# Designing a minibinder against a peptidase inhibitor I78 family protein

The target is a peptidase inhibitor I78 family protein from Sphingomonadales.

Target sequence: MRMAIVGLMMLGLSACAGAGSEGPATPPATAEGPCRNDGLDGFTGQKASAEVGAALLKASGAKTLRWGGPGMAMTMDFRPDRLTVSYDDAMVITSARCG

Starting binder: DKKKEKFLKLIKKFQKSFNKFVKKNNFSEKYIKIGIRFLRSMTLQMETAEEGDYNIELFFFYKKIKEKKIPKKLKDFFMKEWNKIKKVYEKFKQ

In silico complex, binder last:
Amino acid sequence: MRMAIVGLMMLGLSACAGAGSEGPATPPATAEGPCRNDGLDGFTGQKASAEVGAALLKASGAKTLRWGGPGMAMTMDFRPDRLTVSYDDAMVITSARCG
Amino acid sequence: DKKKEKFLKLIKKFQKSFNKFVKKNNFSEKYIKIGIRFLRSMTLQMETAEEGDYNIELFFFYKKIKEKKIPKKLKDFFMKEWNKIKKVYEKFKQ
Repeated sequence: MRMAIVGLMMLGLSACAGAGSEGPATPPATAEGPCRNDGLDGFTGQKASAEVGAALLKASGAKTLRWGGPGMAMTMDFRPDRLTVSYDDAMVITSARCG
Repeated sequence: DKKKEKFLKLIKKFQKSFNKFVKKNNFSEKYIKIGIRFLRSMTLQMETAEEGDYNIELFFFYKKIKEKKIPKKLKDFFMKEWNKIKKVYEKFKQ
């Protein structure tokens, strides 16, 4: 019965308190850290610099920043207060993610 | 931060020495790129380092240079210049 689903299951969906507010529902990779991944995509393509690094720290809420350049090894640990920012040989940021 | 500024000055001197050394020695571009990547990484890490966080990543990068198959003349240059920075780093680590 199609309507049974309608009334019932999603009533709680009317609880769709979530439904109206889903924006970026993607849970942050760092569920418990001060570092947030939201809104960092705009930094991709910007120059890897101390000024942009400071802006990244501010935007992410991270306490520390780790730069990942081409050919550089990095530890495989995860830190919920750290932002890892990768860049290429042209000094262009390629990714910024909490970890 | 006076420690950070001291490291940045040392890295600038290293960069200048590298530029002169490379001009005199006509290394192939792939080896020059290794040096450029090293110096850029040192500069970025130091510019963004928090106090007390000088800079285990640079030390690991130095170790990778030591292991790379690069011309002895270039390797000796990197080791010589790094030792100047290493002495200062060891003081601050204490």

All structures and binding effects here are computed rather than measured, so they may be mistaken.

## Leu44→Ile and Glu57→Ala

The predicted effect of Leu44→Ile and Glu57→Ala on binding is detrimental. Binder Leu44, on helix 2, nestles among target Ala48, Ser49, Trp67, Tyr87 and Met91, while Glu57, on helix 3, only grazes target Arg66. The variant cannot be placed reliably on the target. Isoleucine branches closer to the backbone and may fit leucine's site poorly, though the two swaps are not separated. The starting design remains the running best.

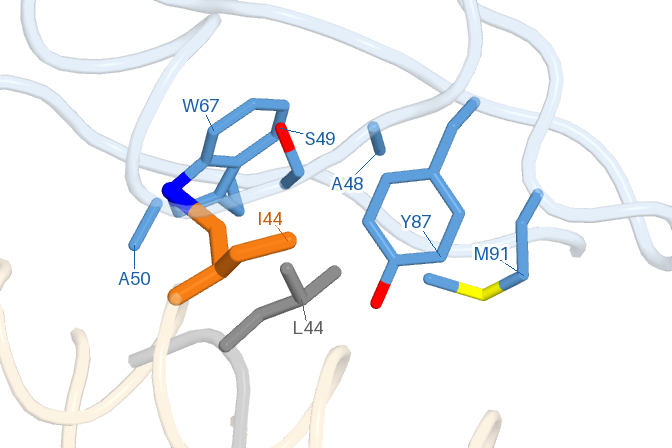
Leu44→Ile beside target Ala48, Ser49, Trp67, Tyr87 and Met91, with the old side chain gray, the new one orange and target residues blue. Throughout, dashed lines are the polar contacts of just the one model drawn; the text goes by what most predictions agree on, which may be fewer bonds.

## Ile56→Asp

Introduce Ile56→Asp and what you get is an improvement in predicted binding. Neither side chain at this helix 3 position keeps a contact with the target, so the benefit looks indirect. Binder Thr48 now rests on target Leu65 and binder Phe60 on target Ala73, while binder Glu47 and Thr48 stop packing against target Ala50. Asp56 is carried forward.

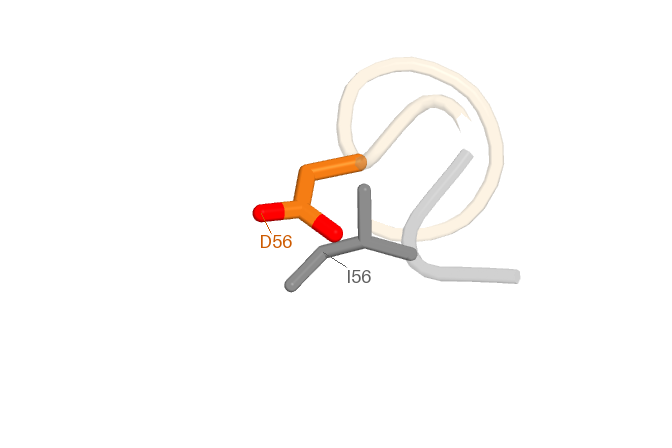
Ile56→Asp, with no target residue close enough to draw.

## Arg40→Gln, Leu44→Val and Gln45→Tyr

Together, Arg40→Gln, Leu44→Val and Gln45→Tyr are a large predicted loss for binding. On helix 2 of the running best, Arg40 and Gln45 hydrogen-bond to the target backbone at Asp89 and Trp67 respectively, and Leu44 fills its largely hydrophobic site. The variant has no trustworthy bound structure and is dropped. Glutamine and valine may be too short, or tyrosine too bulky.

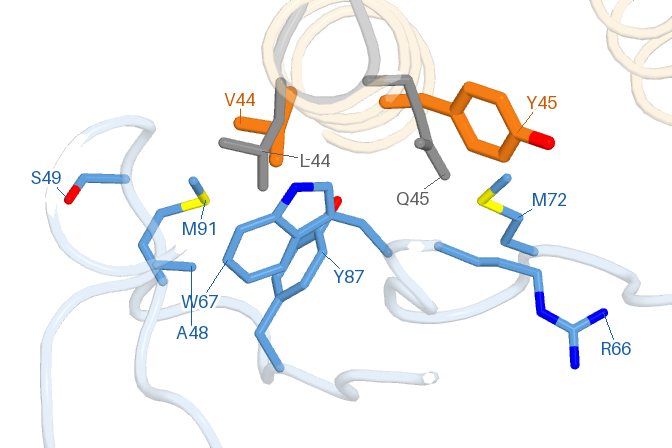
Leu44→Val and Gln45→Tyr overlaid on the earlier pose, near target Trp67, Tyr87 and Met91.

## Gln45→Asn and Phe61→Ala

For Gln45→Asn with Phe61→Ala, the direction of predicted binding is upward. Binder Asn45 keeps both the packing and the backbone hydrogen bond to target Trp67. On helix 3, Phe61 leans on target Met72, whereas Ala61 merely brushes it and Ala73. The shorter amide may cost less flexibility to hold in place, but either swap could be responsible. Both join the running best.

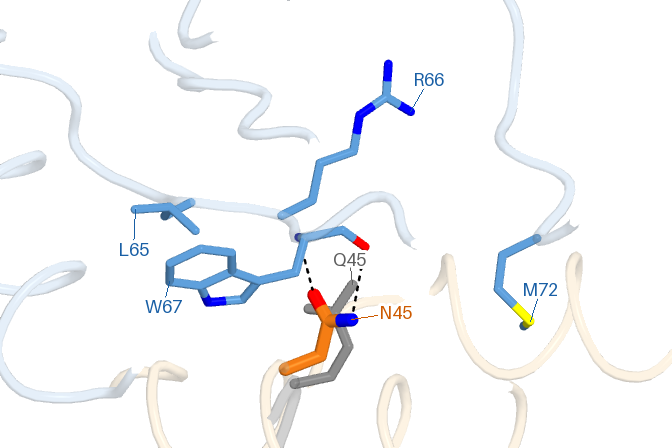
Gln45→Asn beside target Leu65, Arg66, Trp67 and Met72.

## Asn26→Gly, Asp53→Phe and Lys64→Asn

The computed effect of Asn26→Gly, Asp53→Phe and Lys64→Asn on binding is detrimental. On helix 3, Phe53 gives up aspartate's contact with target Thr64. Binder Asn64 keeps lysine's packing on target Ala73, adds a hydrogen bond to its backbone and reaches target Met72. Binder loop position 26 has no lasting contact either way. Losing Thr64 or loosening the loop may outweigh the new contacts, and the variant is set aside.

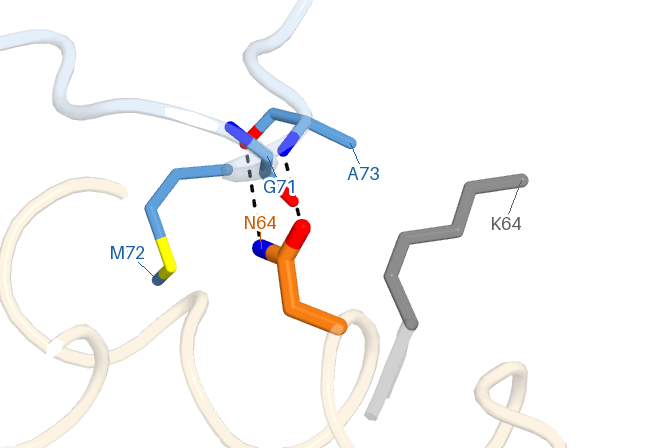
Lys64→Asn beside target Gly71, Met72 and Ala73.

## Lys63→Phe

Introduce Lys63→Phe and you get a steep decline in predicted binding. Neither residue at this helix 3 position holds on to the target, yet the binder shifts its pose. Binder Glu57 loses a hydrogen bond to target Thr75 and a salt bridge to Arg82, along with a like-charge approach to Asp77. The harm appears indirect, and the lysine stays.

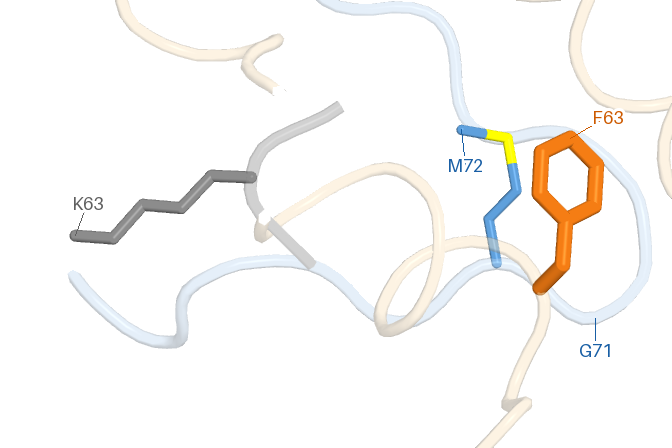
Lys63→Phe near target Gly71 and Met72, with the old binder overlaid on the new pose.

## Glu50→Lys, Gly52→Glu and Lys64→Asn

The set Glu50→Lys, Gly52→Glu and Lys64→Asn is a predicted gain for binding. In a binder loop, Lys50 donates a hydrogen bond to the backbone of target Lys63, which a charged glutamate cannot do. Binder Asn64 again engages target Met72 and Ala73. Position 52 stays off the target, though replacing glycine may steady helix 3.

Elsewhere, binder Ser41 and Asp53 gain hydrogen bonds to target Tyr87 and Thr64 respectively, and binder Asp56 forms a salt bridge with target Arg79. Binder Glu57 sheds the same contacts as in the previous variant, so those seem dispensable. All three swaps are kept, though none can be credited alone.

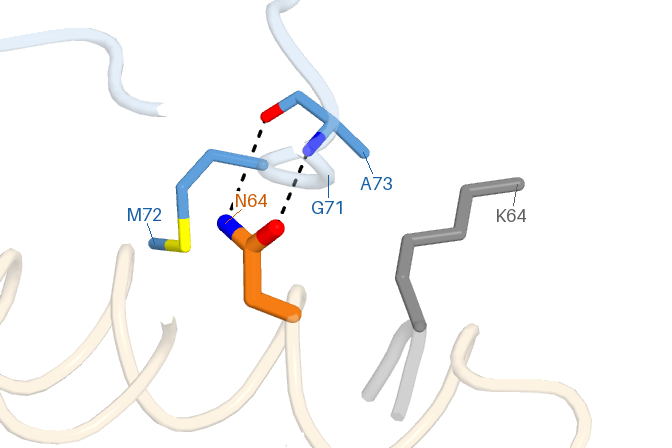
Lys64→Asn with target Gly71, Met72 and Ala73.

## Lys12→Asn, Arg40→Lys and Ser41→Ala

With Lys12→Asn, Arg40→Lys and Ser41→Ala, modelled binding heads sharply downward. Binder Lys40 keeps arginine's charge but loses its hydrogen bond to the backbone of target Asp89, perhaps for lack of reach. Binder Ala41 still touches target Met72, but its backbone no longer bonds to target Tyr87. Position 12, on helix 1, lies outside the interface. The running best stands.

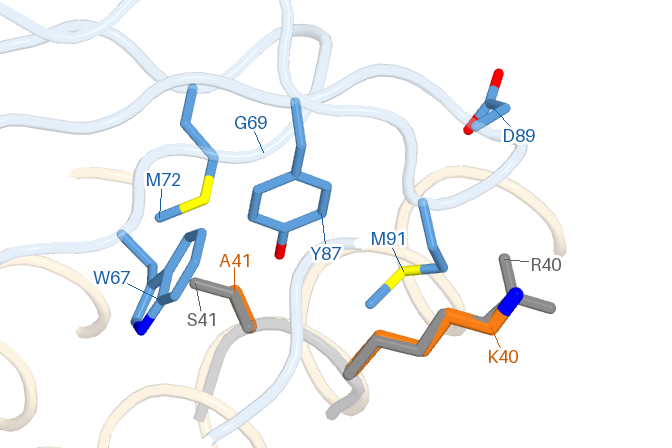
Ser41→Ala and Arg40→Lys beside target Met72, Tyr87, Asp89 and Met91.

## Arg37→Leu, Leu44→Phe and Thr48→Leu

The expected effect of Arg37→Leu, Leu44→Phe and Thr48→Leu on binding is strongly detrimental. All three lie on helix 2. Leu37 still meets target Pro70 but forfeits the salt bridge with Asp89, and Leu48 replaces threonine's hydrogen bond to target Trp67 with packing. Phe44 keeps leucine's neighbors and adds target Met91. Extra hydrophobic bulk seems a poor substitute for the polar contacts, and nothing is carried forward.

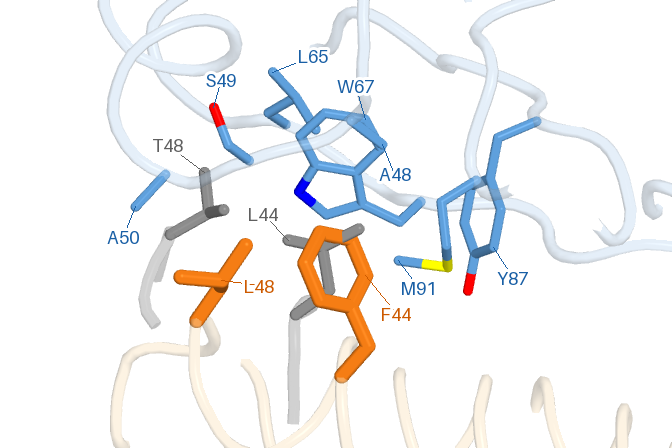
Leu44→Phe and Thr48→Leu among target Ala50, Leu65, Trp67, Tyr87 and Met91.

## Lys33→Leu, Asn45→Asp and Glu67→Phe

Make the swaps Lys33→Leu, Asn45→Asp and Glu67→Phe, and predicted binding declines steeply. Binder Asp45 loses the hydrogen bond to the backbone of target Trp67 and most of the packing there. This is a plausible cause, since a carboxylate lacks asparagine's donor group. Binder positions 33 and 67 make glancing contacts at most. The salt bridge from binder Asp56 to target Arg79 also goes, with binder Glu57 taking over that partner. The variant is dropped.

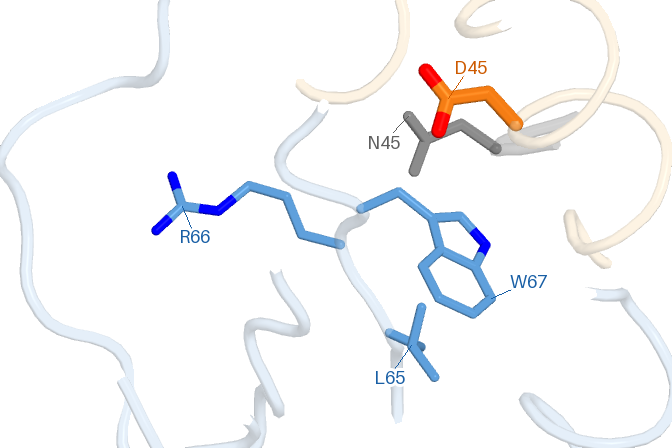
Asn45→Asp beside target Leu65, Arg66 and Trp67.

## Lys63→Phe, revisited

On the present running best, Lys63→Phe is a large predicted loss for binding. Again neither side chain engages the target steadily. Binder Lys50 and Asp53 lose their hydrogen bonds to target Lys63 and Thr64, and target Arg79 trades binder Asp56 for Glu57. An aromatic ring may disturb how helix 3 sits, but no direct contact explains the result. The swap is not kept.

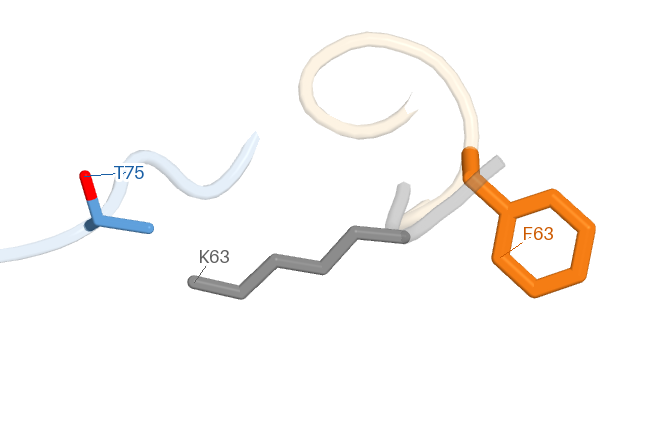
Lys63→Phe with target Thr75.

## Leu44→Gln, Asn45→Asp and Glu67→Val

For Leu44→Gln, Asn45→Asp and Glu67→Val, the direction of computed binding is steeply downward. Binder Leu44 and Asn45 both press against target Trp67 in the running best, while binder Glu67 only skims target Ala73. No dependable pose emerges after the swaps, and they are discarded. A polar amide in the hydrophobic site and a missing donor next door are the likely causes.

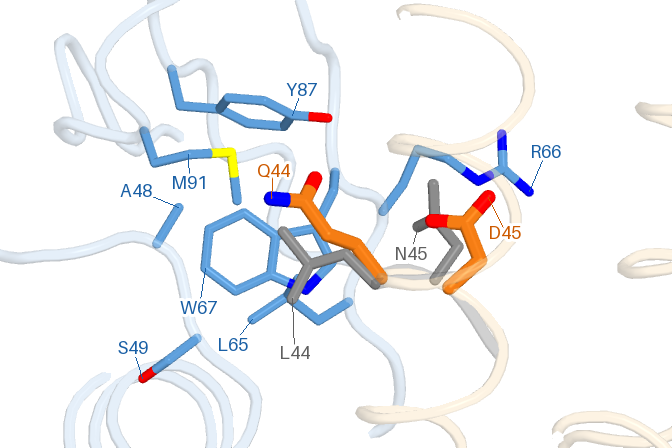
Leu44→Gln and Asn45→Asp overlaid on the earlier pose, near target Arg66, Trp67, Tyr87 and Met91.

## Asp53→Phe and Lys63→Phe

The predicted effect of Asp53→Phe and Lys63→Phe on binding is severely detrimental. Binder Asp53 hydrogen-bonds to target Thr64, a role a phenyl ring cannot fill. The variant's placement is too uncertain to read new contacts from. Since Lys63→Phe does great harm alone, the share due to Phe53 is unknown. Neither swap is retained.

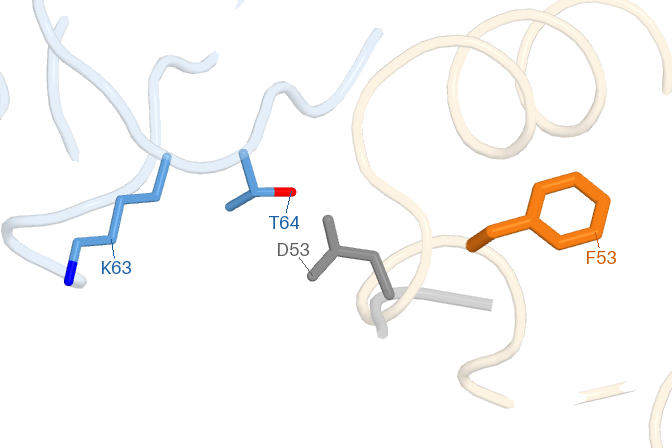
Asp53→Phe overlaid on the earlier pose, beside target Lys63 and Thr64.

## Phe21→Leu, Ile70→Val and Lys75→Leu

Introduce Phe21→Leu, Ile70→Val and Lys75→Leu and the result is a decline in modelled binding. These sit in the binder's helix 1, a loop and helix 4, with no persistent target contact before or after. Even so, binder Ser41, Asp56 and Phe60 lose their respective links to target Tyr87, Arg79 and Arg66. Altered packing within the binder may be reaching the interface. The running best is unchanged.

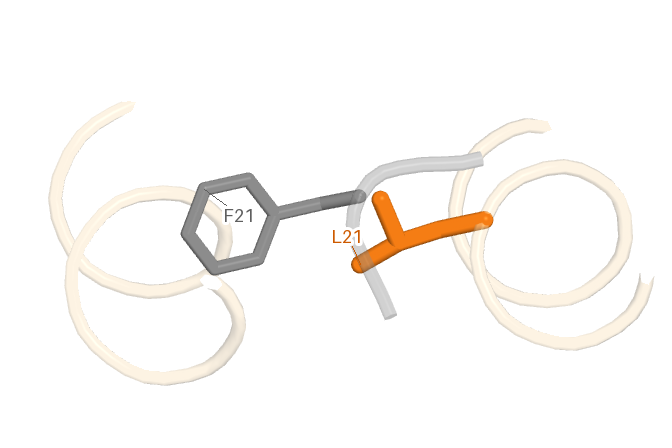
Phe21→Leu, with no target residue near enough to show.

## Asp1→Ser, Phe7→Ile and Glu47→Gln

The combination of Asp1→Ser, Phe7→Ile and Glu47→Gln is a predicted gain for binding. On helix 2, Gln47 settles against target Ala50, which glutamate hardly reaches; a neutral amide may sit more easily beside that methyl group. Positions 1 and 7, at the binder's N-terminus and in helix 1, stay off the target but could still contribute.

Binder Ser41 also gains a hydrogen bond to the backbone of target Trp67, and binder Leu44 and Glu57 pack against target Met91 and Arg66 respectively. All three swaps enter the running best.

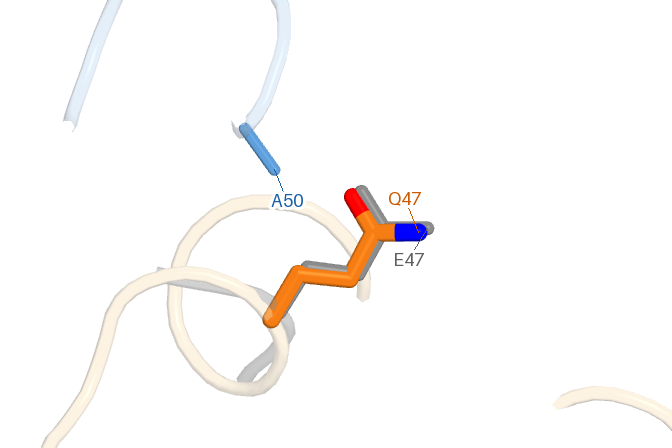
Glu47→Gln beside target Ala50.

## Lys63→Phe, Lys75→Leu and Lys93→Ser

With Lys63→Phe, Lys75→Leu and Lys93→Ser, predicted binding moves far downward. None of these positions, on helices 3 and 4, holds a target contact in either design. Yet binder Asp56 and Glu57 lose their salt bridges to target Arg79 and Arg66. Given its behavior alone, Phe63 could account for the drop. All three lysines stay.

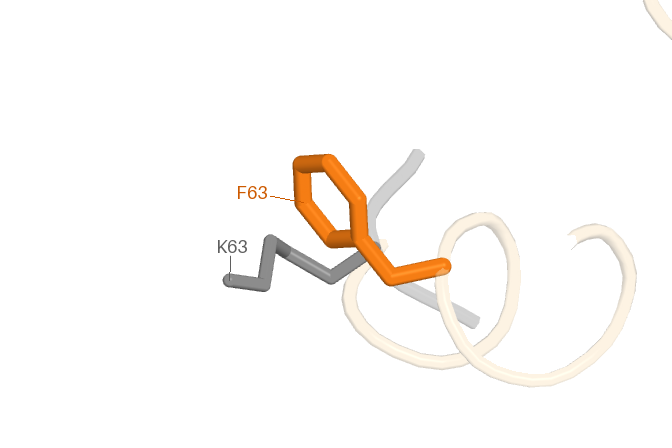
Lys63→Phe, with no target residue within drawing range.

## Arg37→Glu, Asp56→Gln and Phe60→Tyr

The modelled effect of Arg37→Glu, Asp56→Gln and Phe60→Tyr on binding is strongly detrimental. Binder Glu37 puts a negative charge beside target Asp89, where arginine makes a salt bridge. Neutral Gln56 loses the pairing with target Arg79. Binder Phe60 lies across target Arg66, Met72 and Met74, whereas the more polar tyrosine only grazes Thr75. Each swap has a plausible cost, and none is adopted.

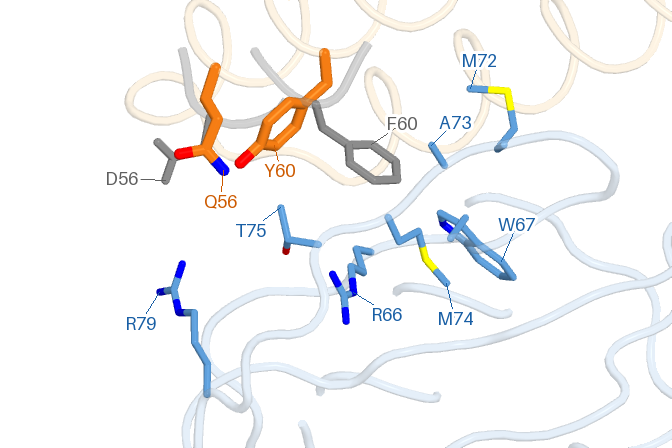
Phe60→Tyr and Asp56→Gln near target Arg66, Met72, Met74, Thr75 and Arg79.

## Ser41→Ala

Introduce Ser41→Ala and you get essentially no shift in predicted binding. Binder Ala41 keeps the packing on target Met72 but loses the hydrogen bonds to target Trp67 and Tyr87, and some packing by binder Phe38, Leu44 and Glu57 goes too. Those contacts apparently add little on balance. This points to Arg40→Lys as the likelier cause of the earlier loss involving Ala41, although that swap is never tested alone. The running best keeps Ser41.

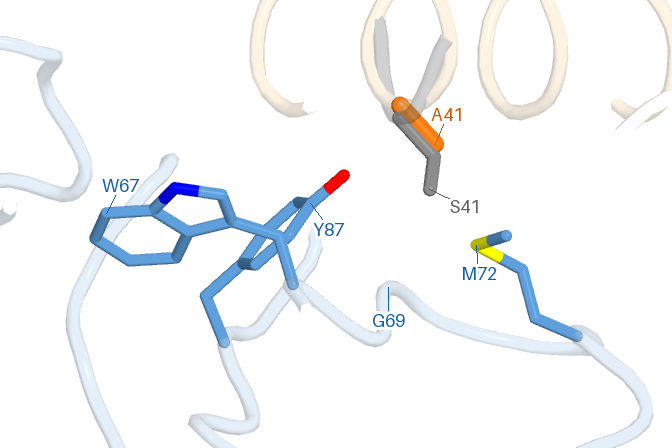
Ser41→Ala beside target Trp67, Gly69, Met72 and Tyr87.

## The final design

The overall best carries Asp1→Ser, Phe7→Ile, Gln45→Asn, Glu47→Gln, Glu50→Lys, Gly52→Glu, Ile56→Asp, Phe61→Ala and Lys64→Asn. It is predicted to bind far better than the start, with a confidently modelled interface.

Final sequence: SKKKEKILKLIKKFQKSFNKFVKKNNFSEKYIKIGIRFLRSMTLNMQTAKEEDYNDELFFAYKNIKEKKIPKKLKDFFMKEWNKIKKVYEKFKQ

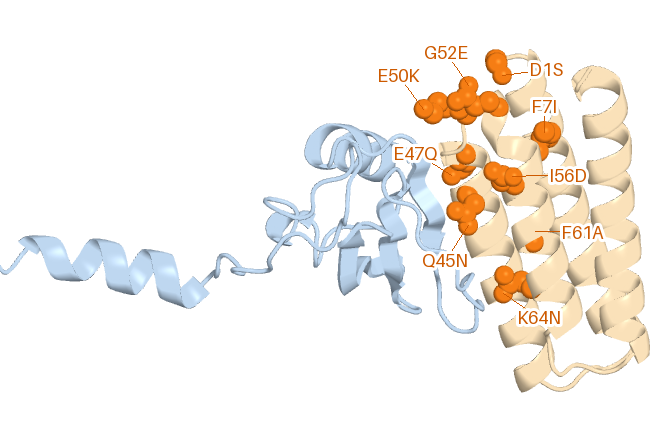
The final complex, with the target pale blue, the binder pale orange and side chains that differ from the start as orange spheres.

## What this target wants from a binder

The predictions favor an interface carried by binder helices 2 and 3. On helix 2, they favor leucine at 44 against target Trp67, Tyr87 and Met91, a neutral amide at 45 to bond with the Trp67 backbone, and threonine at 48 for another hydrogen bond to Trp67. Arginines at 37 and 40 engage the charge and backbone of target Asp89. Glutamine suits 47, and either serine or alanine serves at 41.

On helix 3, the favored design has acids at 56 and 57 facing target Arg79 and Arg66, phenylalanine at 60 over target Met72 and Met74, and asparagine at 64 bonded to the backbone of target Ala73. In the preceding loop, binder Lys50 supplies another bond to the target backbone.

The clearest thing to avoid is phenylalanine at binder position 63, which harms predicted binding by itself without any steady target contact. The predictions also lean against replacing Leu44, putting an acid at 37 or 45, shortening Arg40, and placing large hydrophobic residues at 48 or 53. Those lessons come from combined swaps, so each is less certain.